The target was nucleoside 2-deoxyribosyltransferase.

Target sequence: MTTLYLCGPINGCTDAEAINWREHVKTIWPGTTLDPMRRDYRGKEAECVDEIVELDKIDIARSDALVVNYDKPSVGTSMEVYLAFTTGKGVVVVARPDAVISPWLRYHSHSIVHSFDDAVLVLKTMFA

Starting minibinder sequence: SRFWSRRVLESILKRFEKELKKTKDKEDKRDLKIAIDGLKEVLKAIEESSDEEYGKEIKKLIVALFRGLWANDVTSEVILEVLREANQ

Computed backbone of the complex, before any changes:
């Protein structure tokens, strides 16, 4: 009954880049997910700033942990990681093996892995 | 379930103990000893906990343990190896 928030960039991604990893996690995670893309704001971000941010904050507050796609670093993703970590949520980051991970990201992460399959294995151990 | 998490953590502990015997670097030895001690404490807490305590408190200890274990490549790589094997 553990809920994961699917944290990662949407703006600046192709549809495949934004959607495919989220659908993969939904397939392999046995619990619940909160996917912010269920509210499709693509093309409307400037008009919906308050709505996007406040609803994402509610999703994070309702979750137990984040799965974070850090393939394309973004301000929004980093701010959500900070919010989740400081409010007691698990944070598992998926990054390329050659990614440069800043001290801020490393400090606010519980595990950093290189595949979503590994992220799910870690989260199952923590929360199963 | 808590039983799955316990079995996986026990497998990680065994692998850490094996790695400690092979490791010559003083800092890696110290990191492995700290990891083994922390893992033993968490395993004891799991064993002694009620289902309610496990759900509310012990999972947080596992999360905190993993943060410490990810500070060192030796321990984090061993964990991932054990997890992948257990998933097969």
């Amino acid at each position: 009954m553990t809920t994961l928030y699917l944290c990662g960039p949407i703006n600046g991604c192709t549809d495949a880049e934004a959607i495919n990893w989220r659908e993969h996690v939904k397939t392999i995670w046995p619990g619940t997910t909160l996917d912010p893309m269920r509210r499709d704001y693509r093309g409307k971000e400037a008009e919906c700033v308050d709505e996007i941010v406040e609803l994402d904050k509610i999703d994070i507050a309702r979750s137990d942990a984040l799965v974070v796609n850090y393939d394309k670093p973004s301000v929004g993703t980093s701010m959500e990681v900070y919010l989740a970590f400081t409010t007691g949520k698990g944070v598992v980051v998926v990054a390329r093996p050659d990614a440069v991970i800043s001290p801020w990201l490393r400090y606010h992460s519980h595990s950093i892995v290189h595949s979503f399959d590994d992220a799910v294995l870690v989260l199952k151990t923590m929360f199963a | 379930s808590r039983f799955w998490s316990r079995r996986v953590l026990e497998s990680i502990l065994k692998r850490f103990e094996k790695e400690l015997k092979k490791t010559k670097d003083k800092e890696d030895k110290r990191d492995l000893k700290i990891a083994i001690d922390g893992l033993k404490e968490v395993l004891k807490a799991i064993e002694e906990s009620s289902d309610e305590e496990y759900g509310k408190e012990i999972k947080k200890l596992i999360v905190a343990l993993f943060r410490g274990l990810w500070a060192n490549d030796v321990t984090s790589e061993v964990i991932l190896e054990v997890l992948r094997e257990a998933n097969q």

All complex structures were predicted, and effects on binding were judged from computed assessments of their interfaces rather than measured.

## Mutant 1: L9V

L9V caused a large predicted loss against the starting design. In binder helix 1, L9 had rested against the target's T125, whereas valine made no lasting contact. The binder shifted, and its S5 and K59 lost hydrogen bonds to the target backbone. Valine is shorter and less suited to helices, so it may have disturbed the seating of helix 1.

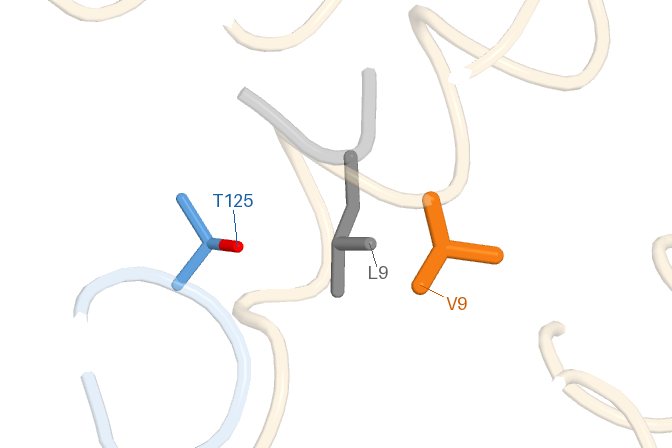
L9V beside target T125, with the old side chain gray, the new one orange and target residues blue. Each close-up shows one of several predicted models, with close polar atoms joined by dashes; the text follows the consensus of the predictions, so the two can differ.

## Mutant 2: S1T, I62V, R84K

Together, S1T, I62V and R84K left predicted binding essentially unchanged and were not kept. The binder's first residue stopped grazing target A128, and V62 in helix 3 lost isoleucine's contact with target M126. In helix 4, K84 lay against target L121 instead of forming arginine's salt bridge with D118. The pose shifted, and new contacts from binder R2 and F3 may have compensated.

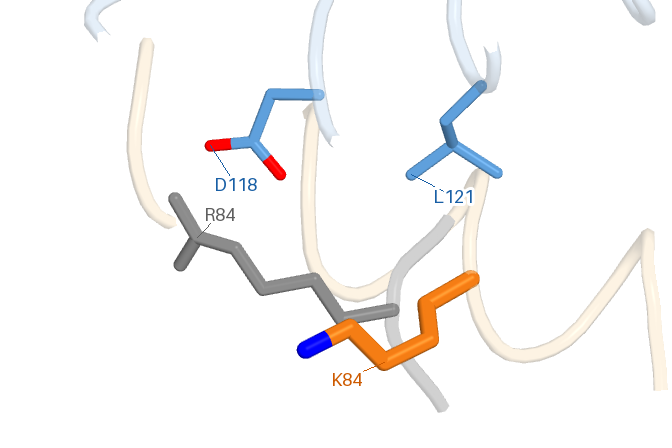
R84K with target D118 and L121.

## Mutant 3: W70S

W70S was far inferior by the score. In binder helix 3, tryptophan had covered the target's strand residues S111, I112 and V113 and the helical V122, while hydrogen bonding to the I112 backbone. Serine only brushed I112, and the binder moved. Its small side chain probably left this largely nonpolar patch uncovered.

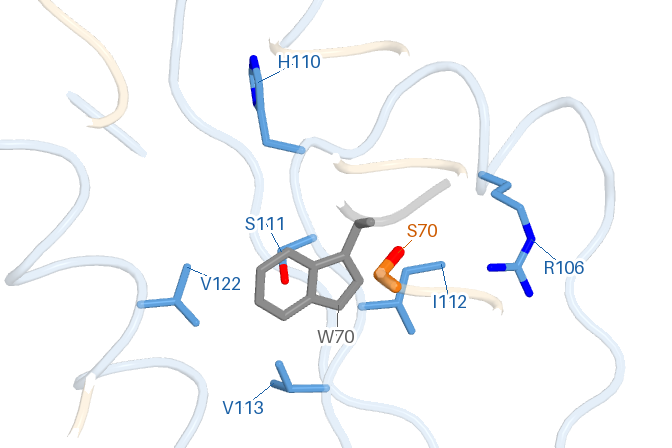
W70S with target S111, I112, V113 and V122.

## Mutant 4: L83Q

L83Q sharply reduced predicted binding. Leucine in binder helix 4 had packed against target L121 and V122, but the mutant could not be placed reliably. A polar amide was presumably a poor partner for these two aliphatic side chains.

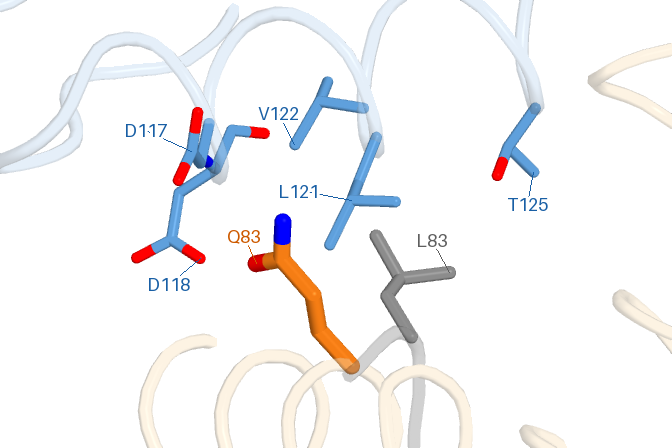
L83Q laid onto the earlier design's pose, near target L121 and V122.

## Mutant 5: S1Y, I62L, W70L

Combining S1Y, I62L and W70L gave a large predicted loss. In a shifted pose, the binder's Y1 reached target G90, H110, M126 and F127, but L62 lost M126 and L70 touched only S111. Leucine lacks the breadth and hydrogen bond donor of tryptophan, making W70L a plausible cause, although it was not isolated.

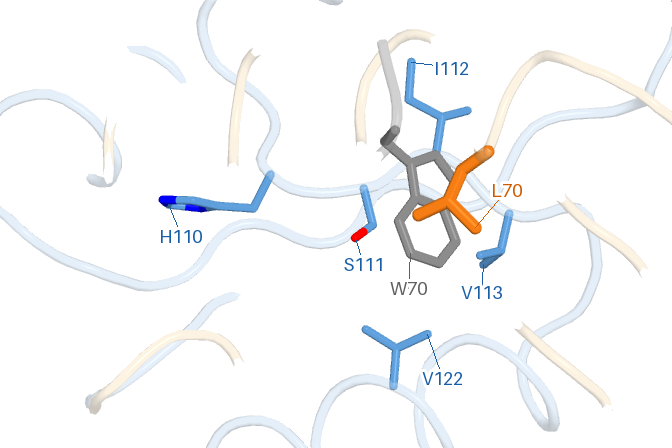
W70L with target S111, I112, V113 and V122.

## Mutant 6: L80D

Predicted binding fell steeply with L80D. The leucine, in binder helix 4, had lain against target V113 and D118, and no dependable pose emerged without it. Aspartate would remove nonpolar packing and bring a negative charge close to D118, either of which could explain the result.

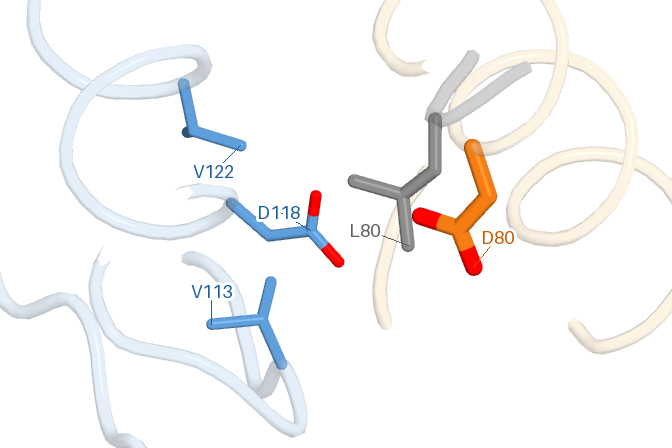
L80D laid onto the earlier design's pose, near target V113, D118 and V122.

## Mutant 7: K60Q

K60Q produced a predicted gain and became the best design so far. Lysine in binder helix 3 had made no persistent target contact, while glutamine lightly touched target G88 and F127. A neutral amide may have suited this spot better than a positive charge, but such faint contacts did not fully explain the gain.

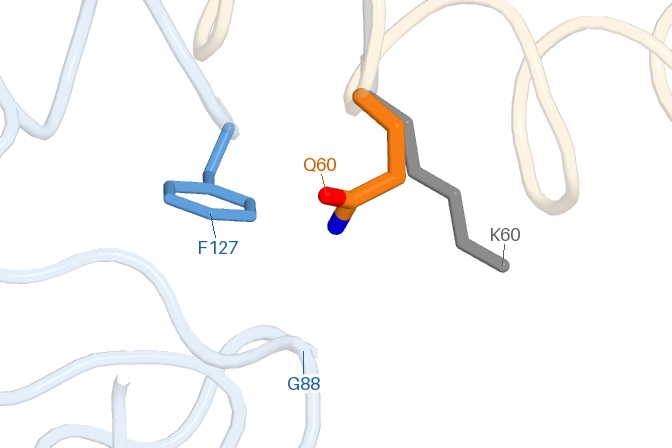
K60Q with target G88 and F127.

## Mutant 8: W70D

W70D was inferior by the score to the K60Q design. The binder's aspartate formed a salt bridge with target R106 and hydrogen bonds with S111 and the I112 backbone, but lost tryptophan's packing against I112, V113 and V122. The polar bonds apparently replaced only part of what the large ring had supplied.

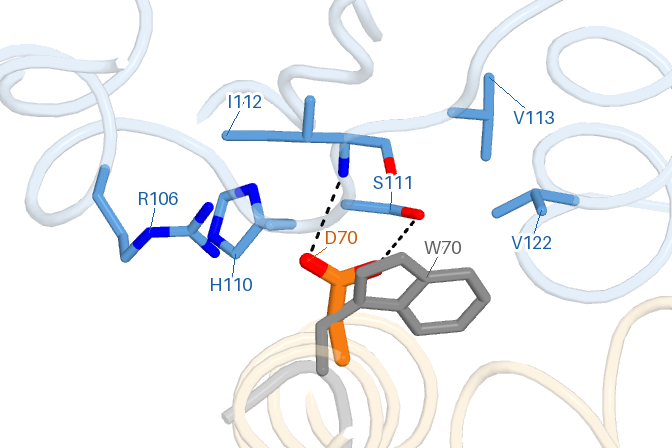
W70D with target R106, S111, I112, V113 and V122.

## Mutant 9: V63F, R67K, W70F

V63F, R67K and W70F, all in binder helix 3, together reduced predicted binding. F63 added target K89 and G90 to valine's contacts, and K67 preserved those of arginine. F70 still covered target S111, V113 and V122 but lost I112, as its ring has no NH to donate a hydrogen bond. That may have outweighed the extra packing.

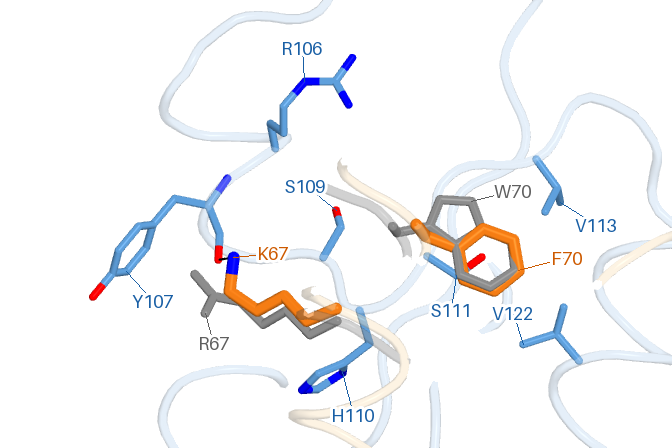
W70F and R67K with target Y107, H110, S111, V113 and V122.

## Mutant 10: K59V, Q60Y, F66L

A large predicted loss followed K59V, Q60Y and F66L in binder helix 3. V59 lost lysine's packing and hydrogen bond with target F127, and Y60 found no stable partner. F66 had spanned target V122, T125 and M126, whereas leucine merely grazed H110. Uncovering this helical face was probably costly, though the three effects could not be separated.

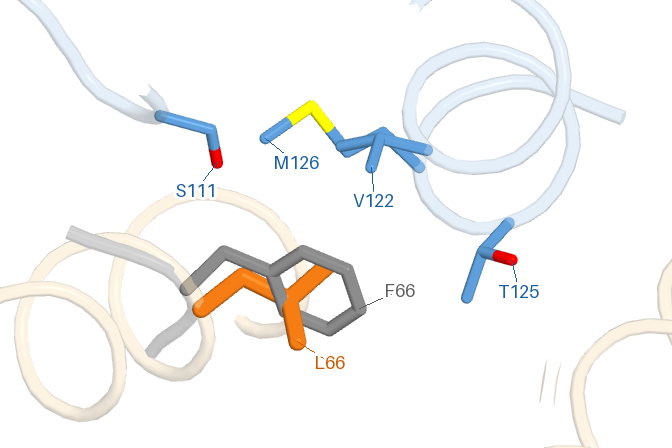
F66L with target V122, T125 and M126.

## Mutant 11: S5T, V63F, L83I

S5T, V63F and L83I improved predicted binding and joined K60Q in the best design so far. In binder helix 1, T5 kept serine's hydrogen bond to the target's T125 backbone, packed against that residue and added bonds to A128. F63 extended from target H110, M126 and F127 to K89 and G90, while I83 added T125 to L121 and V122.

Binder Q60 also hydrogen bonded to the target's G88 backbone, although the binder's L9 contact and K59 hydrogen bond disappeared. Broader packing was a likely benefit, but no single substitution could be credited.

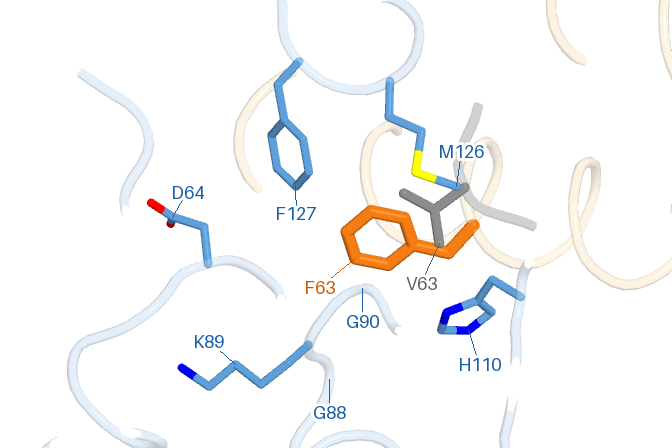
V63F with target K89, G90, H110, M126 and F127.

## Mutant 12: S1G, R67M, R84Y

S1G, R67M and R84Y yielded a mutant far inferior by the score to the best design so far. Binder G1 grazed target A128 as serine had. M67 retained target F85 and H110 but lost both packing and a hydrogen bond with Y107, and Y84 gave up the salt bridge to D118. Removing two positive, hydrogen bonding side chains at once may have caused the loss.

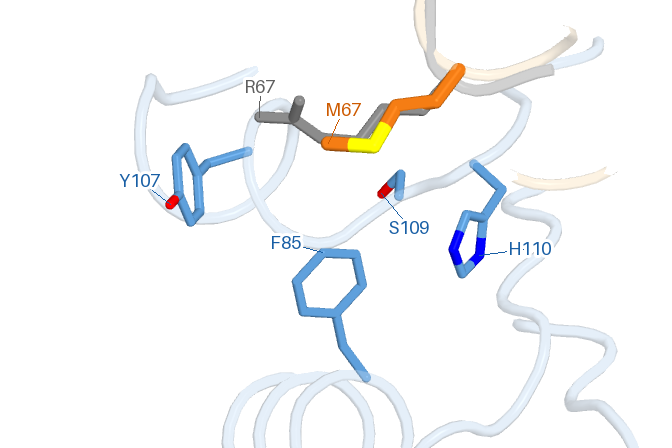
R67M with target F85, Y107 and H110.

## Mutant 13: V8A

V8A made no appreciable difference to predicted binding and was not adopted. Alanine in binder helix 1 only skimmed target T125, against which valine had packed. Binder T5 lost some backbone bonds, while S1 gained one to target A128. The valine contact therefore seemed dispensable.

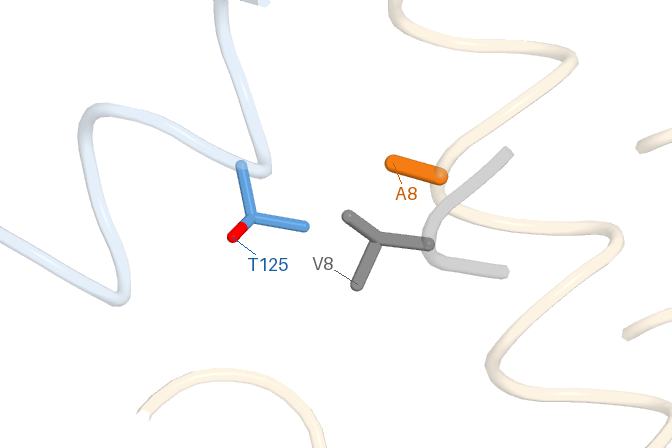
V8A with target T125.

## Mutant 14: R67K

R67K alone was comparable by the score, and arginine was retained. The binder's lysine reproduced the packing against target F85, Y107 and H110 and the hydrogen bonds to the Y107 and H110 backbones. Either long, basic side chain apparently sufficed, which strengthened the suspicion that W70F had caused the loss in mutant 9.

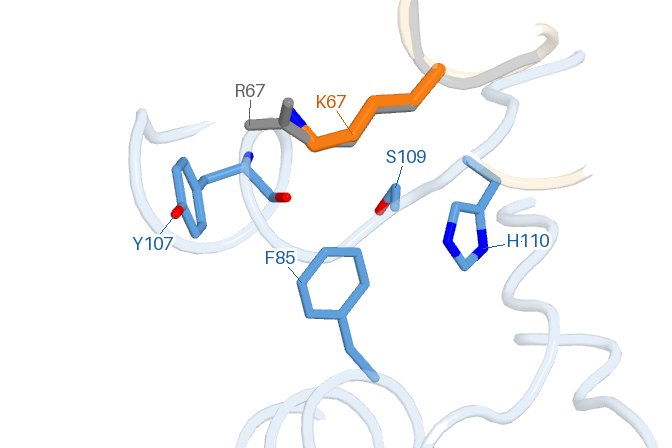
R67K with target F85, Y107 and H110.

## Mutant 15: Q60T, R67G, I83N

With Q60T, R67G and I83N, predicted binding was greatly reduced, and no reliable pose was found. The original binder residues had engaged target G88, the F85/Y107/H110 cluster and the L121/V122/T125 face, respectively. Glycine removed a side chain and could weaken helix 3, while asparagine echoed the polar L83Q substitution. Any of the three could have contributed.

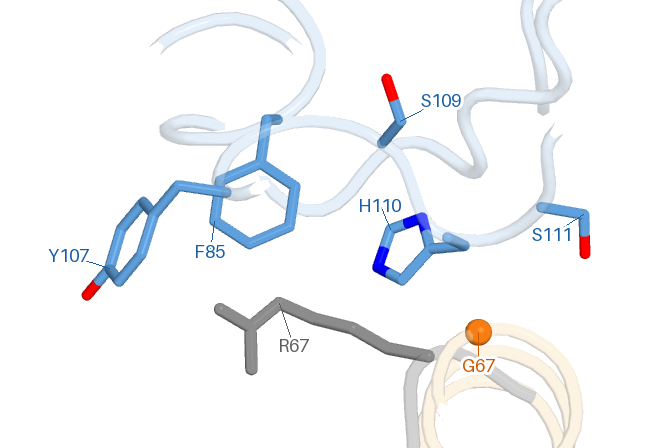
R67G laid onto the earlier design's pose, near target F85, Y107 and H110.

## Mutant 16: L80K

L80K brought a large predicted loss. Lysine in binder helix 4 gave up leucine's packing against target V113 and D118, only brushed I112 and H114, and formed no salt bridge. Since both charges had now fared badly here, the position most likely required nonpolar packing.

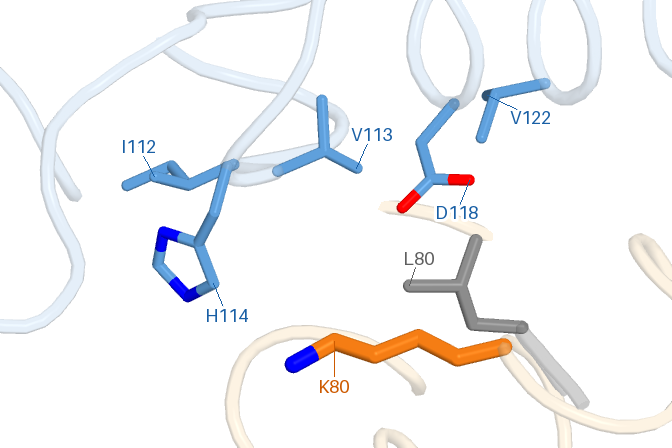
L80K with target I112, V113, H114 and D118.

## Mutant 17: K18E

Predicted binding was effectively unchanged by K18E, which was not carried forward. Neither side chain at this site in binder helix 1 made sustained contact with the target, which probably explained why reversing the charge was tolerated.

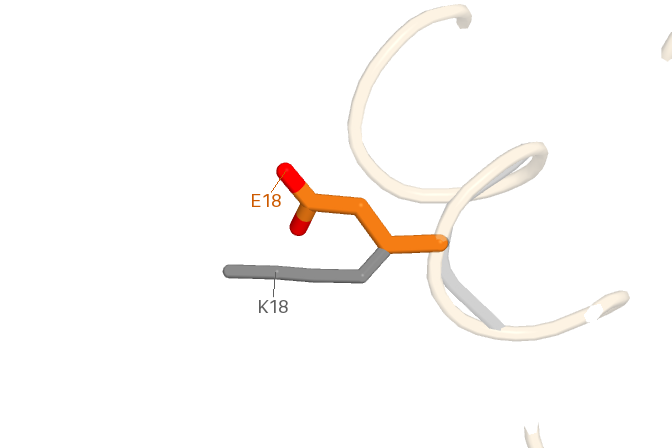
K18E, with no target residue close enough to be drawn.

## Mutant 18: N87H

N87H gave neither a clear predicted gain nor a loss, and was set aside. Near the end of binder helix 4, histidine kept asparagine's contact with target L121 and added K124. Binder T5 lost its bonds to target A128 and F66 lost T125, perhaps offsetting the addition.

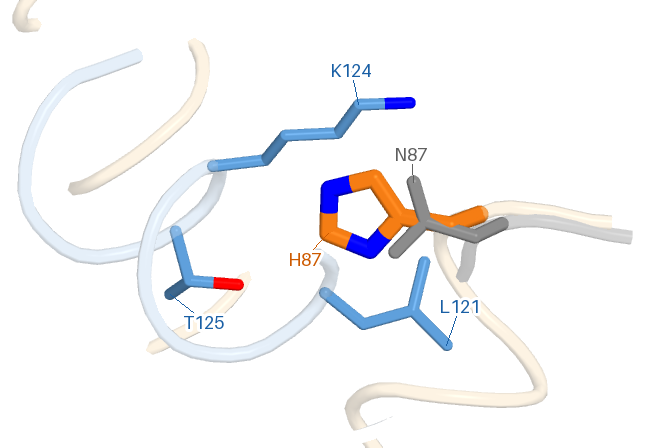
N87H with target L121, K124 and T125.

## Mutant 19: F66P, W70Y, N87V

F66P, W70Y and N87V together were far inferior by the score, and the mutant had no trustworthy pose. Binder F66 and W70 had covered adjoining target patches around V122, and N87 had touched L121. Proline probably disrupted helix 3 as well as removing a ring, but the separate effects of tyrosine and valine remained unknown.

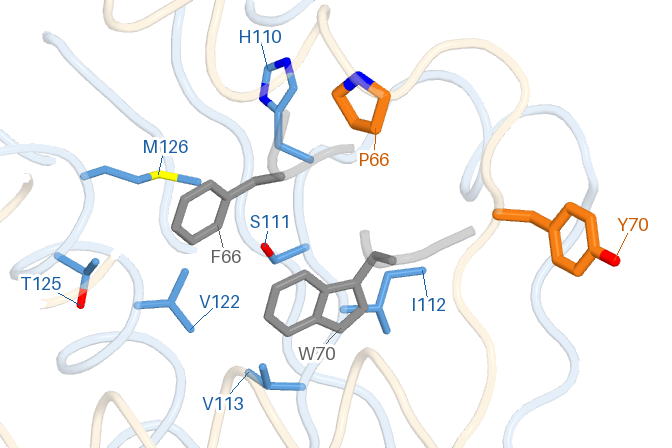
W70Y and F66P laid onto the earlier design's pose, near target I112, V113, V122, T125 and M126.

## The final design and the target's preferences

The best design overall was mutant 11, carrying S5T, K60Q, V63F and L83I. It had a confidently modelled interface and a large predicted gain over the start.

Final sequence: SRFWTRRVLESILKRFEKELKKTKDKEDKRDLKIAIDGLKEVLKAIEESSDEEYGKEIKQLIFALFRGLWANDVTSEVILEVIREANQ

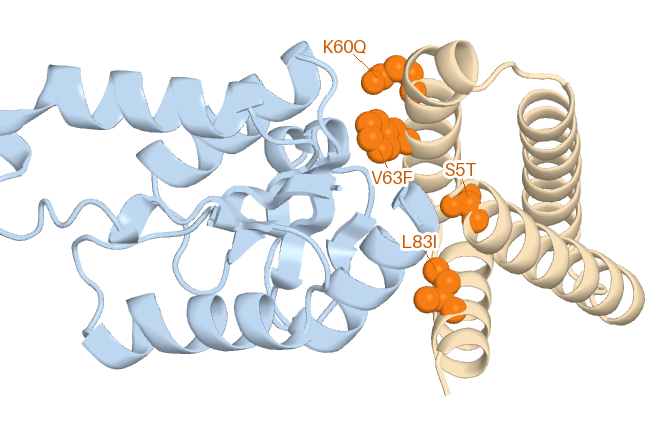
The final complex, with the target pale blue, the binder pale orange and side chains differing from the start as orange spheres.

The predictions favored a hydrophobic core on binder helices 3 and 4, covering the target's S111–V113 strand and the helix bearing L121, V122, T125 and M126. Tryptophan was preferred at binder position 70, probably because it combined broad packing with a backbone hydrogen bond. Leucine suited position 80, and leucine or isoleucine suited 83. Phenylalanines at 63 and 66 completed this surface, although their support came only from combined substitutions.

Around that core, the predictions favored glutamine over lysine at binder position 60, near target G88, and accepted arginine or lysine at 67, beside target Y107 and H110. Threonine at 5 and arginine at 84 supplied polar contacts whose individual value was not established, while positions 8, 18 and 87 tolerated the changes tried. The substitutions to avoid were replacements of W70, charges at 80, polar amides at 83, valine at 9 and, probably, proline or glycine within helix 3.